User: The target is the catalytic chain of ferredoxin-thioredoxin reductase: MKKQNLVSFPENLEAMRKFSETYAKRTGTFFCIDSSVTAVVIEGLARHKDQYGAPLCPCRHYEDKKAEISATYWNCPCVPMRERRECHCMLFLTPDNEFASDLQEIDKTTLTEQIS

The starting antibody Fv, numbered sequentially along its heavy (HC) and light (LC) chains, is: VH: QVQLVESGGGVVRPGRSLRLSCAASGFTDTDPRDNWVRQAPGKGLEWVAYIRPSGNLIYYRDSVKGRFTISRDDSKNTLYLQMNSLRTEDTAVYYCARWQHYYSKSLGKLVRSAVWGLGTTVTVSS VL: DIVMTQSPLSLSVTPGEPASISCRSSQSVLYANKFNFLDWYLQKPGHSPQLLIYLGSNRASGVPDRFSGSGSGTEYTLKISRVEAEDVGVYYCMQSLQFPRTFGQGTKLEIK

A model of the two together, with the target as the first chain:
């Protein structure tokens, strides 16, 4: 049995993992060829959801996160992703993107190992 | 150890067809991203077509759409370019190229792989 | 289509001297505020192209450290700190952000 890395795994980690798989499949997008990028982004979404109640994009600087969450523009899936299929975190990649894998599933064990 | 070798070039008259082949060897990647790039005499490089079998992705430059068809035979690890309705402006050296990024654990970063063949010459003249 | 514009188109350099080639794109090729989808290739006389620089600034395997790439967004530069005879050829930038993939016009480097 592998040791969990942290006492502080985000409560919403599994929810964000499942959301990400569902959204990738629905939109015909794929995860990054570097699964550590996928893991870090999912962790960031989960921590934002735990702390602020919404999956605000973790890959941007914000002056006021609560204001941004209310505006919804950068809540995952953000407006650039919904409208242009442009994910600034490289979580959801179109198949023509040079960083896109052929994967639409995220292994739970791999995820927890990579954020440990 | 990786190698791409083109064949099938030749001299043809306008309106005729040629099929170019590109044999790949030494690659271990199972999700290849293959390209044809051409270079007219004395001119620069011009991307022509792309195929990624995973996801059935194919793209063409506009000037060849409807005339050229890119394909692969995975059992032979061979890339093809079927060129129909050839025009004099299609005269070029045609290269196949395999371009992709991968994560290198030993370098701790994303790395680009860009392997080119030696080229095959297509001449379209009256 | 993203148009790639190189300057200069021809460059004559005394051996041992530096060289600099610029590449401008008609729109940004910076992806996710992090990755510059911009490569540099060298085509030596009589040869197929070879990768020099990828993702804006990374040297490909086996490329000497006298080659360096810089820039972001729409403006990119390839520098050779000390030009050698083996560096003769045509240099191309290429964007890989979107289809069609597009190259610059090429910069021919010659030795004075």
């Amino acid at each position: 049995m592998k040791k969990q890395n942290l006492v502080s795994f985000p409560e919403n980690l599994e929810a964000m993992r499942k959301f990400s798989e569902t959204y990738a499949k629905r939109t015909g997008t794929f995860f990054c060829i570097d699964s550590s990028v996928t893991a870090v982004v999912i962790e960031g979404l989960a921590r934002h959801k735990d702390q602020y109640g919404a999956p605000l994009c973790p890959c941007r600087h914000y002056e006021d996160k609560k204001a941004e969450i209310s505006a919804t523009y950068w809540n995952c899936p953000c407006v650039p992703m919904r409208e242009r299929r442009e994910c600034h975190c490289m979580l959801f990649l179109t198949p023509d993107n040079e960083f896109a894998s052929d994967l639409q599933e995220i292994d739970k064990t791999t995820l927890t190992e990579q954020i440990s | 150890q990786v190698q791409l070798v083109e064949s099938g070039g030749g001299v043809v008259r306008p309106g005729r067809s040629l099929r170019l082949s590109c044999a790949a060897s030494g690659f271990t990647d199972t999700d290849p991203r293959d390209n044809w790039v051409r270079q007219a005499p004395g001119k620069g490089l011009e991307w022509v077509a792309y195929i990624r079998p995973s996801g059935n992705l194919i793209y063409y430059r506009d000037s060849v759409k409807g005339r050229f068809t890119i394909s692969r035979d995975d059992s032979k690890n061979t890339l093809y370019l079927q060129m129909n309705s050839l025009r004099t402006e299609d005269t070029a050296v045609y290269y196949c190229a395999r371009w992709q990024h991968y994560y290198s654990k030993s370098l701790g970063k994303l790395v680009r792989s860009a392997v080119w063949g030696l080229g095959t010459t297509v001449t379209v003249s009256s | 289509d993203i148009v790639m514009t190189q300057s200069p188109l021809s460059l004559s350099v005394t051996p041992g001297e530096p060289a600099s080639i610029s590449c401008r794109s008609s729109q940004s090729v910076l992806y996710a505020n992090k990755f510059n989808f911009l490569d540099w290739y060298l085509q030596k006389p009589g040869h197929s192209p070879q990768l020099l620089i990828y993702l804006g600034s990374n040297r490909a395997s086996g490329v000497p450290d006298r080659f360096s790439g810089s820039g972001s967004g729409t403006e990119y530069t390839l520098k050779i700190s000390r030009v050698e005879a083996e560096d003769v050829g045509v240099y191309y930038c290429m964007q890989s952000l979107q289809f069609p993939r597009t190259f610059g016009q090429g910069t021919k480097l010659e030795i004075k």

Advisor: All structures and binding effects here are computed estimates, untested by experiment.

User: The first round is LC F37W, at a phenylalanine resting on target F99. Any binding penalty?

Advisor: Yes, a large predicted penalty. The variant has no reliable placement on the target, so its contacts are unknown. Tryptophan may be too bulky for the space beside target F99.

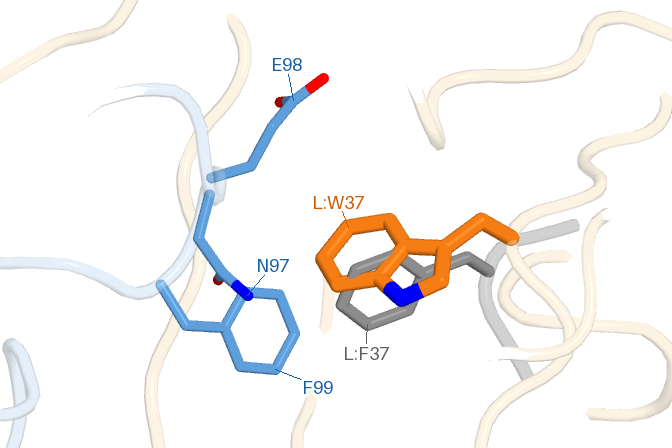
LC F37W beside target N97, E98 and F99, with the old side chain gray, the new one orange and target residues blue. Each close-up shows one of several predicted models, with close polar atoms joined by dashes; only those that persist from model to model count as bonds in the text.

User: HC R33 hydrogen-bonds to the backbone of target N97, E98 and A100, and HC R112 forms a salt bridge with target E98. Briefly: HC R33W plus HC R112K, and binding?

Advisor: The pair impairs predicted binding, and the docking becomes uncertain. Neither replacement reproduces arginine's spread of hydrogen-bond donors, which may matter, but their effects cannot be separated.

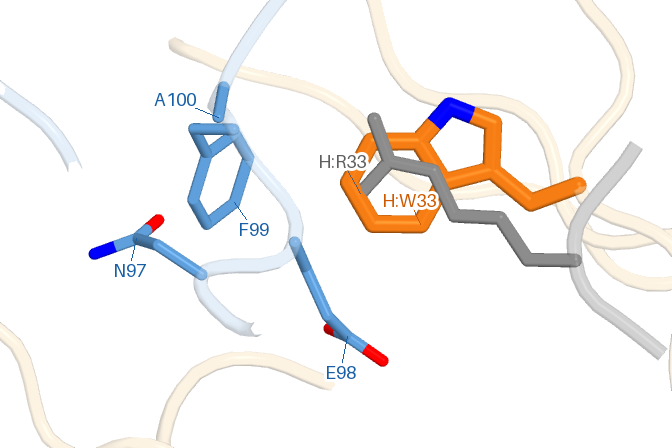
HC R33W with target N97, E98, F99 and A100.

User: LC R101 bonds to the backbone of target D96 and pairs with the charge of target E98. Does LC R101W compromise recognition?

Advisor: Yes, predicted recognition is severely compromised, with no dependable bound structure. Tryptophan removes a positive charge beside an acidic stretch and adds bulk, and both probably hurt.

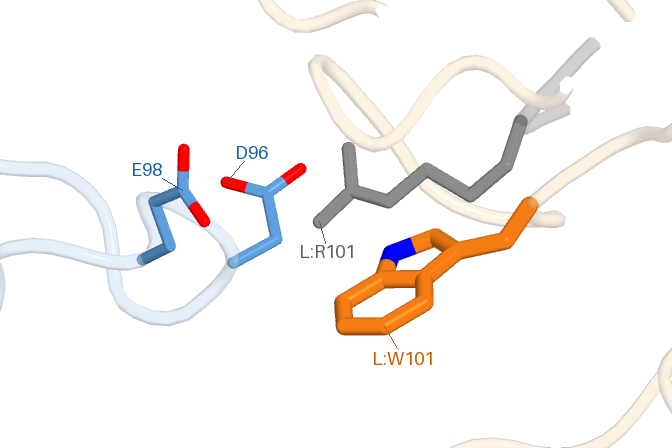
LC R101W with target D96 and E98.

User: HC Y59 lies against target D96. Any penalty from HC Y59H?

Advisor: Yes, a heavy one is predicted. The new contacts cannot be read with confidence, but histidine's smaller ring may fail to cover target D96 as tyrosine does.

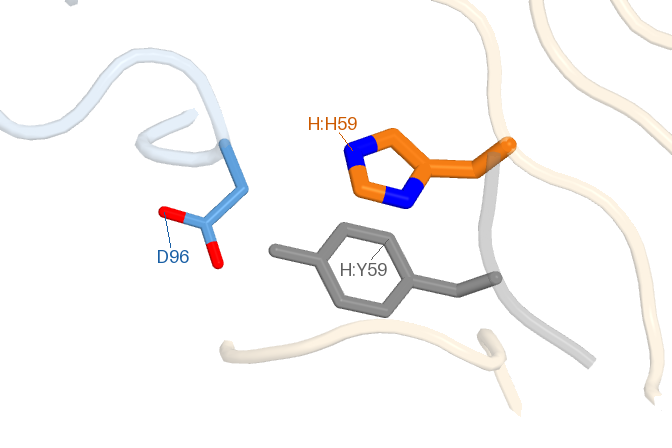
HC Y59H with target D96.

User: LC Y31 touches target L93. Briefly: LC Y31F and binding?

Advisor: It improves predicted binding and gives the new working design. LC F31 touches target M90, L93 and N97, although HC H101 loses its hydrogen bond to target E98. Without the hydroxyl, the ring probably sits more comfortably against the nonpolar methionine and leucine.

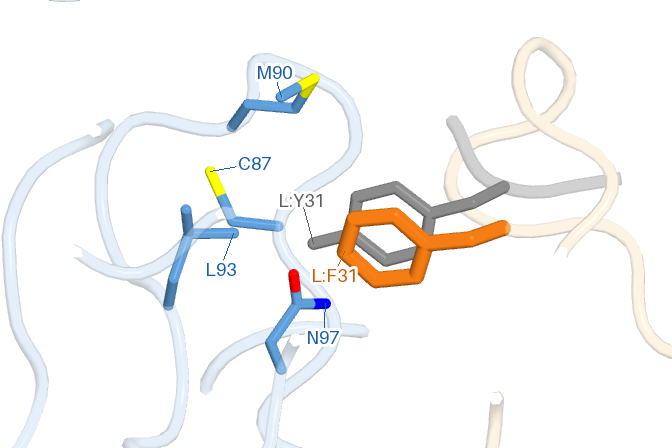
LC Y31F with target C87, M90, L93 and N97.

User: HC R52 hydrogen-bonds to the backbone of target P95, A100 and S101. Does HC R52N compromise recognition?

Advisor: Yes, badly, in a prediction that leaves the antibody's position unresolved. Asparagine is probably too short to span the backbone carbonyls that arginine reaches.

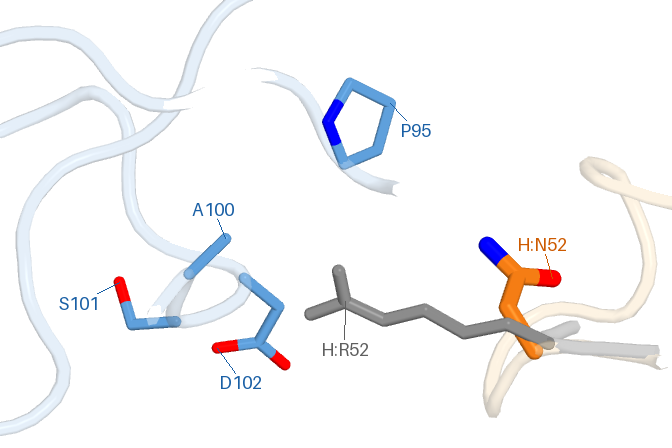
HC R52N, overlaid on the earlier design's pose, with target P95, A100, S101 and D102.

User: LC F99 sits against target D96. Any binding penalty from LC F99Y?

Advisor: Yes, a large computed penalty, with no trustworthy pose. The only addition is a hydroxyl, which may lack room or be buried without a partner.

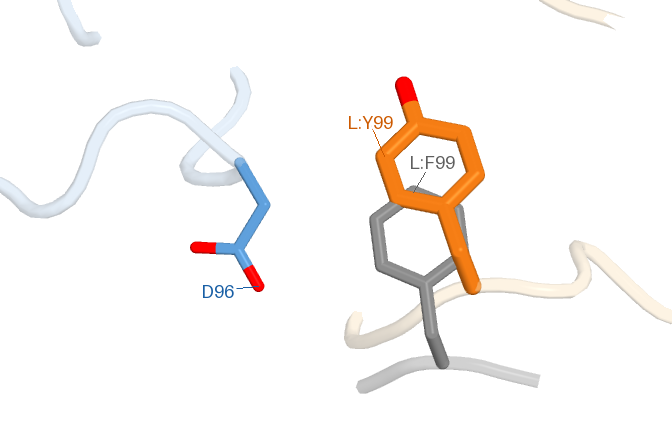
LC F99Y with target D96.

User: HC Y59N replaces the tyrosine lying on target D96. Briefly, its effect on binding?

Advisor: It sharply impairs predicted binding. HC N59 makes no lasting target contact, though HC H101 regains its bond to target E98. Together with the histidine result, this suggests that the position needs tyrosine's reach and broad ring.

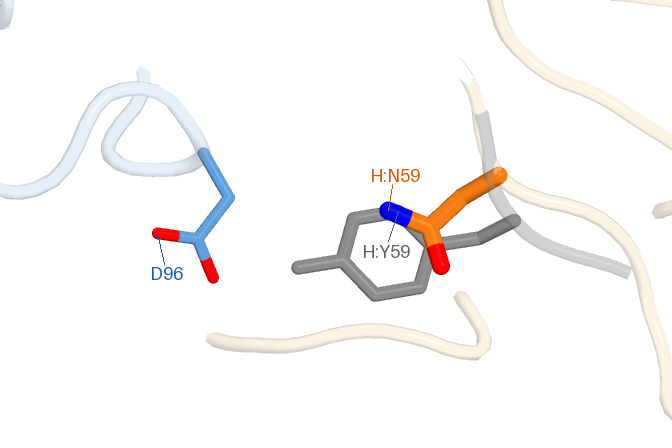
HC Y59N with target D96.

User: HC L57 contacts target P95 and D96. Does HC L57R compromise recognition?

Advisor: Yes, modelled recognition suffers greatly. The arginine touches target F30 and P95 and bonds to the backbone of target P95 and S101. HC S54 also bonds to target D102, and a charge repulsion there eases. However, the contact from HC position 57 to target D96 goes, and HC R33 loses its bonds to target N97 and A100. Those losses may outweigh the gains.

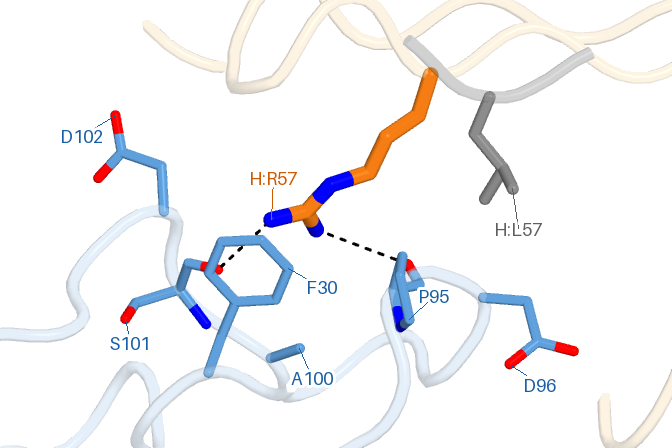
HC L57R with target F30, P95, D96, A100, S101 and D102.

User: HC D31 sits near target D102, another negative charge. Any penalty from HC D31N?

Advisor: Yes, a steep predicted penalty. HC N31 hydrogen-bonds to target D102, and HC H101 to target E98, which both look favorable. Meanwhile, HC R33 loses its bond to target N97, and HC L57 leaves target D96. These shifts may contribute, but the contacts do not readily explain so large a drop.

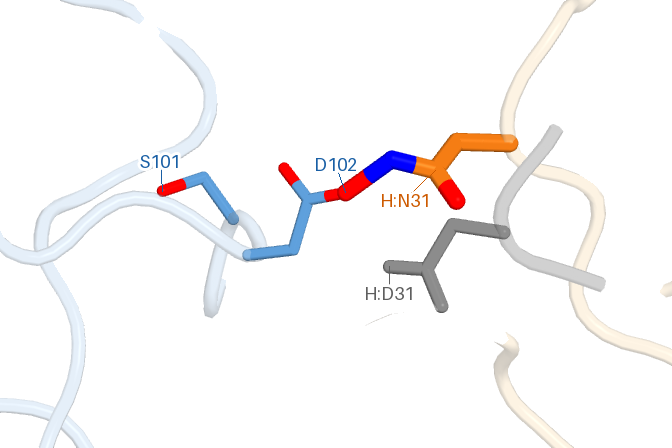
HC D31N with target S101 and D102.

User: LC N33 only grazes target H88. Briefly: LC N33L and binding?

Advisor: It greatly impairs predicted binding, and no clear docking emerges. So faint a contact does not explain this; the asparagine may help shape its own loop.

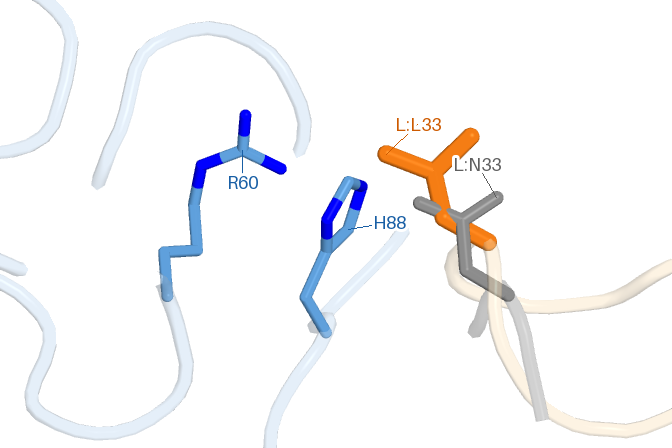
LC N33L with target R60 and H88.

User: HC D31 lies near target D102, and HC R33 holds the backbone of target N97, E98 and A100. Do HC D31L and HC R33L together compromise recognition?

Advisor: Yes, severely, by prediction, and the bound arrangement is uncertain. Leucine's side chain cannot donate hydrogen bonds, so losing HC R33 is a plausible cause, but neither substitution is tested alone.

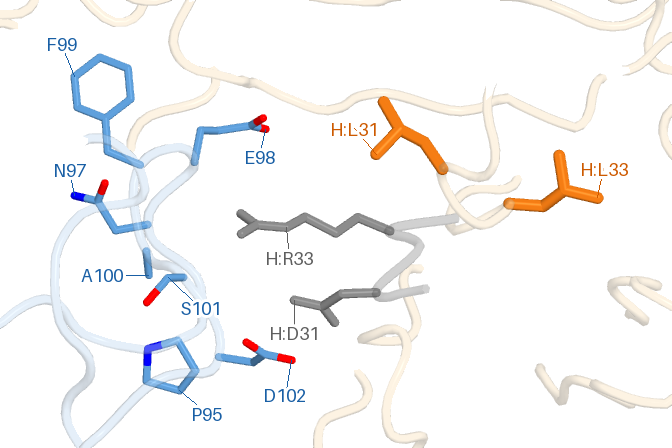
HC D31L and HC R33L, overlaid on the earlier design's pose, with target P95 and N97 through D102.

User: HC L110 nestles against target I33 and F99. Any binding penalty from HC L110I?

Advisor: None; it is a predicted bonus, and the substitution joins the working design. Isoleucine keeps both contacts and adds target D34. HC H101 regains its bond to target E98 and LC A32 meets target M90, while HC R33 loses its backbone bond to target E98. Branching nearer the backbone may fit this largely nonpolar patch better.

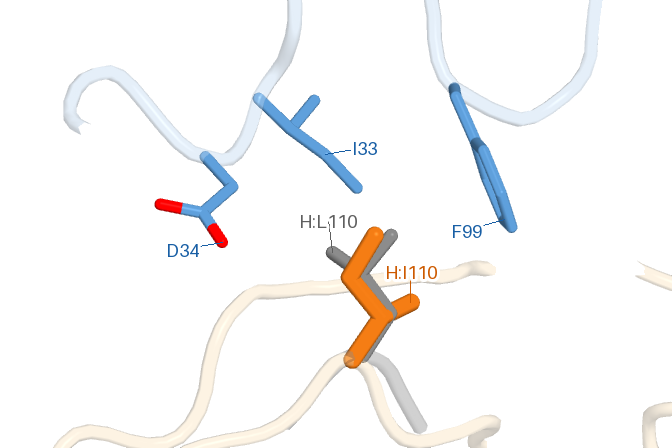
HC L110I with target I33, D34 and F99.

User: HC W99 just brushes target E98, while LC F31 now touches target M90, L93, N97 and F99. Briefly: HC W99E plus LC F31M, and binding?

Advisor: They strongly impair predicted binding, leaving no reliable structure to inspect. A new negative charge near target E98 could be responsible, as could the loss of either aromatic side chain.

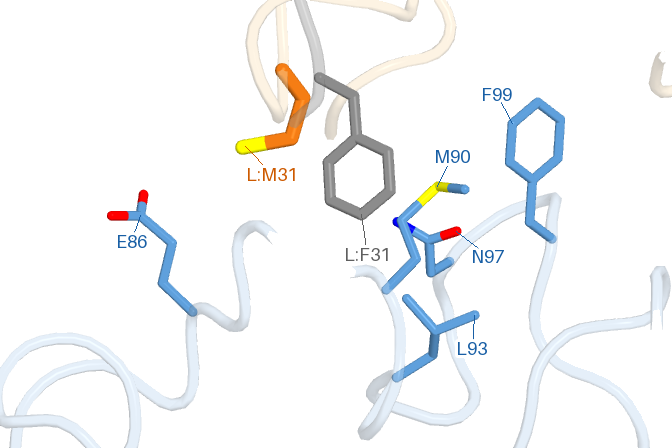
LC F31M, overlaid on the earlier design's pose, with target E86, M90, L93, N97 and F99.

User: LC A32 touches target M90, and LC S96 touches target E98. Do LC A32M and LC S96N compromise recognition?

Advisor: No, predicted recognition is essentially unaffected, and the working design stays as it is. LC M32 reaches target C87, H88 and M90, while LC N96 still meets target E98. Both positions may be tolerant, or the two effects may cancel.

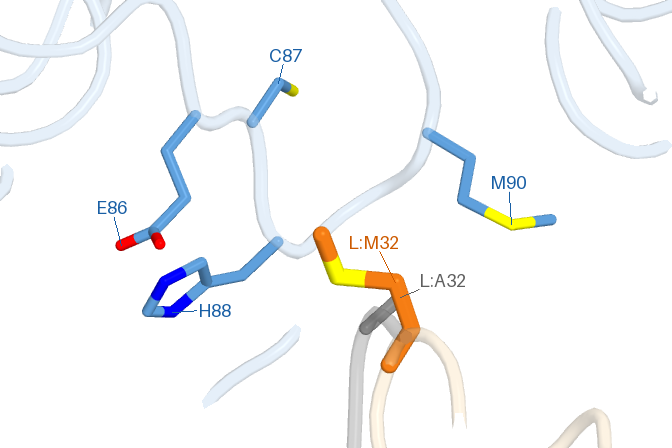
LC A32M with target E86, C87, H88 and M90.

User: HC H101 hydrogen-bonds to target E98 and lies against target E98 and F99. Any penalty from HC H101R?

Advisor: Yes, a large predicted penalty, with no convincing placement on the target. A positive charge might seem to suit target E98, but HC R112 and LC R101 already pair with it. Another long arginine may crowd a space that histidine's compact ring fits.

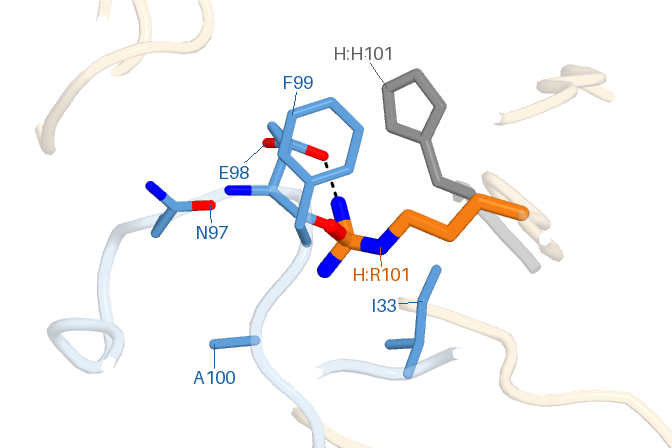
HC H101R with target I33, N97, E98, F99 and A100.

User: HC G55 has no consistent target contact, and HC Y103 rests on target D34. Briefly: HC G55V plus HC Y103F, and binding?

Advisor: The pair improves predicted binding, and both join the working design. HC V55 meets target F30 and P95, while HC F103 stays on target D34. The added nonpolar contact is a plausible reason, but removing the hydroxyl may also contribute, so neither gets sole credit.

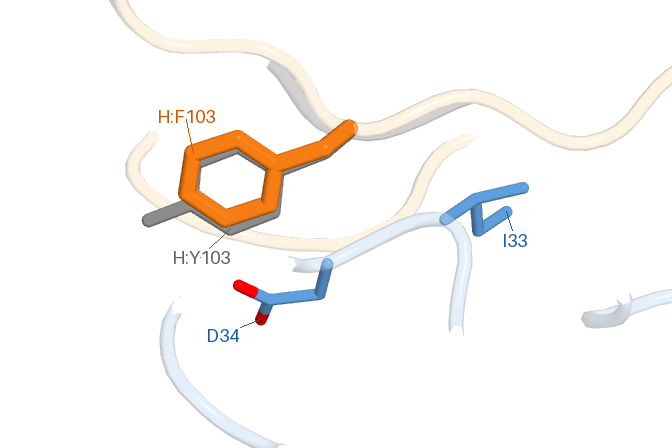
HC Y103F with target I33 and D34.

User: Which design ranks best overall?

Advisor: The one carrying LC Y31F, HC L110I, HC G55V and HC Y103F, which is predicted to bind far better than the start, with a confidently modelled interface. Its sequence is: VH: QVQLVESGGGVVRPGRSLRLSCAASGFTDTDPRDNWVRQAPGKGLEWVAYIRPSVNLIYYRDSVKGRFTISRDDSKNTLYLQMNSLRTEDTAVYYCARWQHYFSKSLGKIVRSAVWGLGTTVTVSS VL: DIVMTQSPLSLSVTPGEPASISCRSSQSVLFANKFNFLDWYLQKPGHSPQLLIYLGSNRASGVPDRFSGSGSGTEYTLKISRVEAEDVGVYYCMQSLQFPRTFGQGTKLEIK

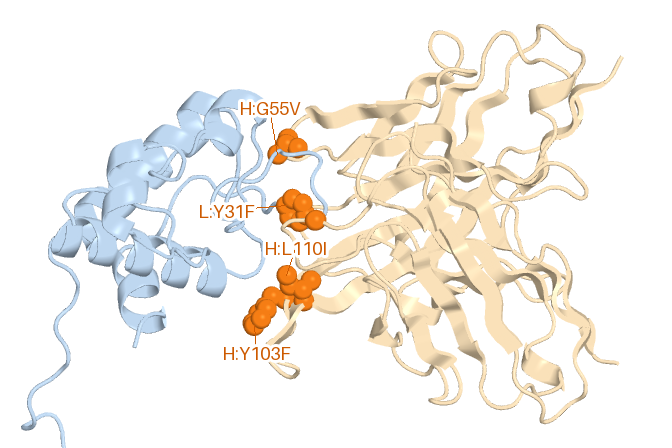
The whole final complex, with the target pale blue, the binder pale orange and side chains that differ from the start as orange spheres.

User: What does this target want from a binder?

Advisor: The predictions favor a grip on the target loop from P95 to S101. Arginines supply most of the polar contacts: HC R33 and HC R52 bond to its backbone, while HC R112 and LC R101 pair with target E98, helped by the compact HC H101.

Around them, the models favor closely fitted nonpolar and aromatic side chains. LC F31, F35, F37 and L55 surround target F99 together with HC I110, and HC L57, HC Y59 and LC F99 cover target D96. At the edges, HC V55 and HC F103 are favored as a pair.

The predictions argue against replacing those arginines, enlarging LC F37, shrinking HC Y59, putting a hydroxyl on LC F31 or F99, or adding arginine at HC 57 or 101. They also favor keeping HC D31 and LC N33, although their contacts give little hint of why.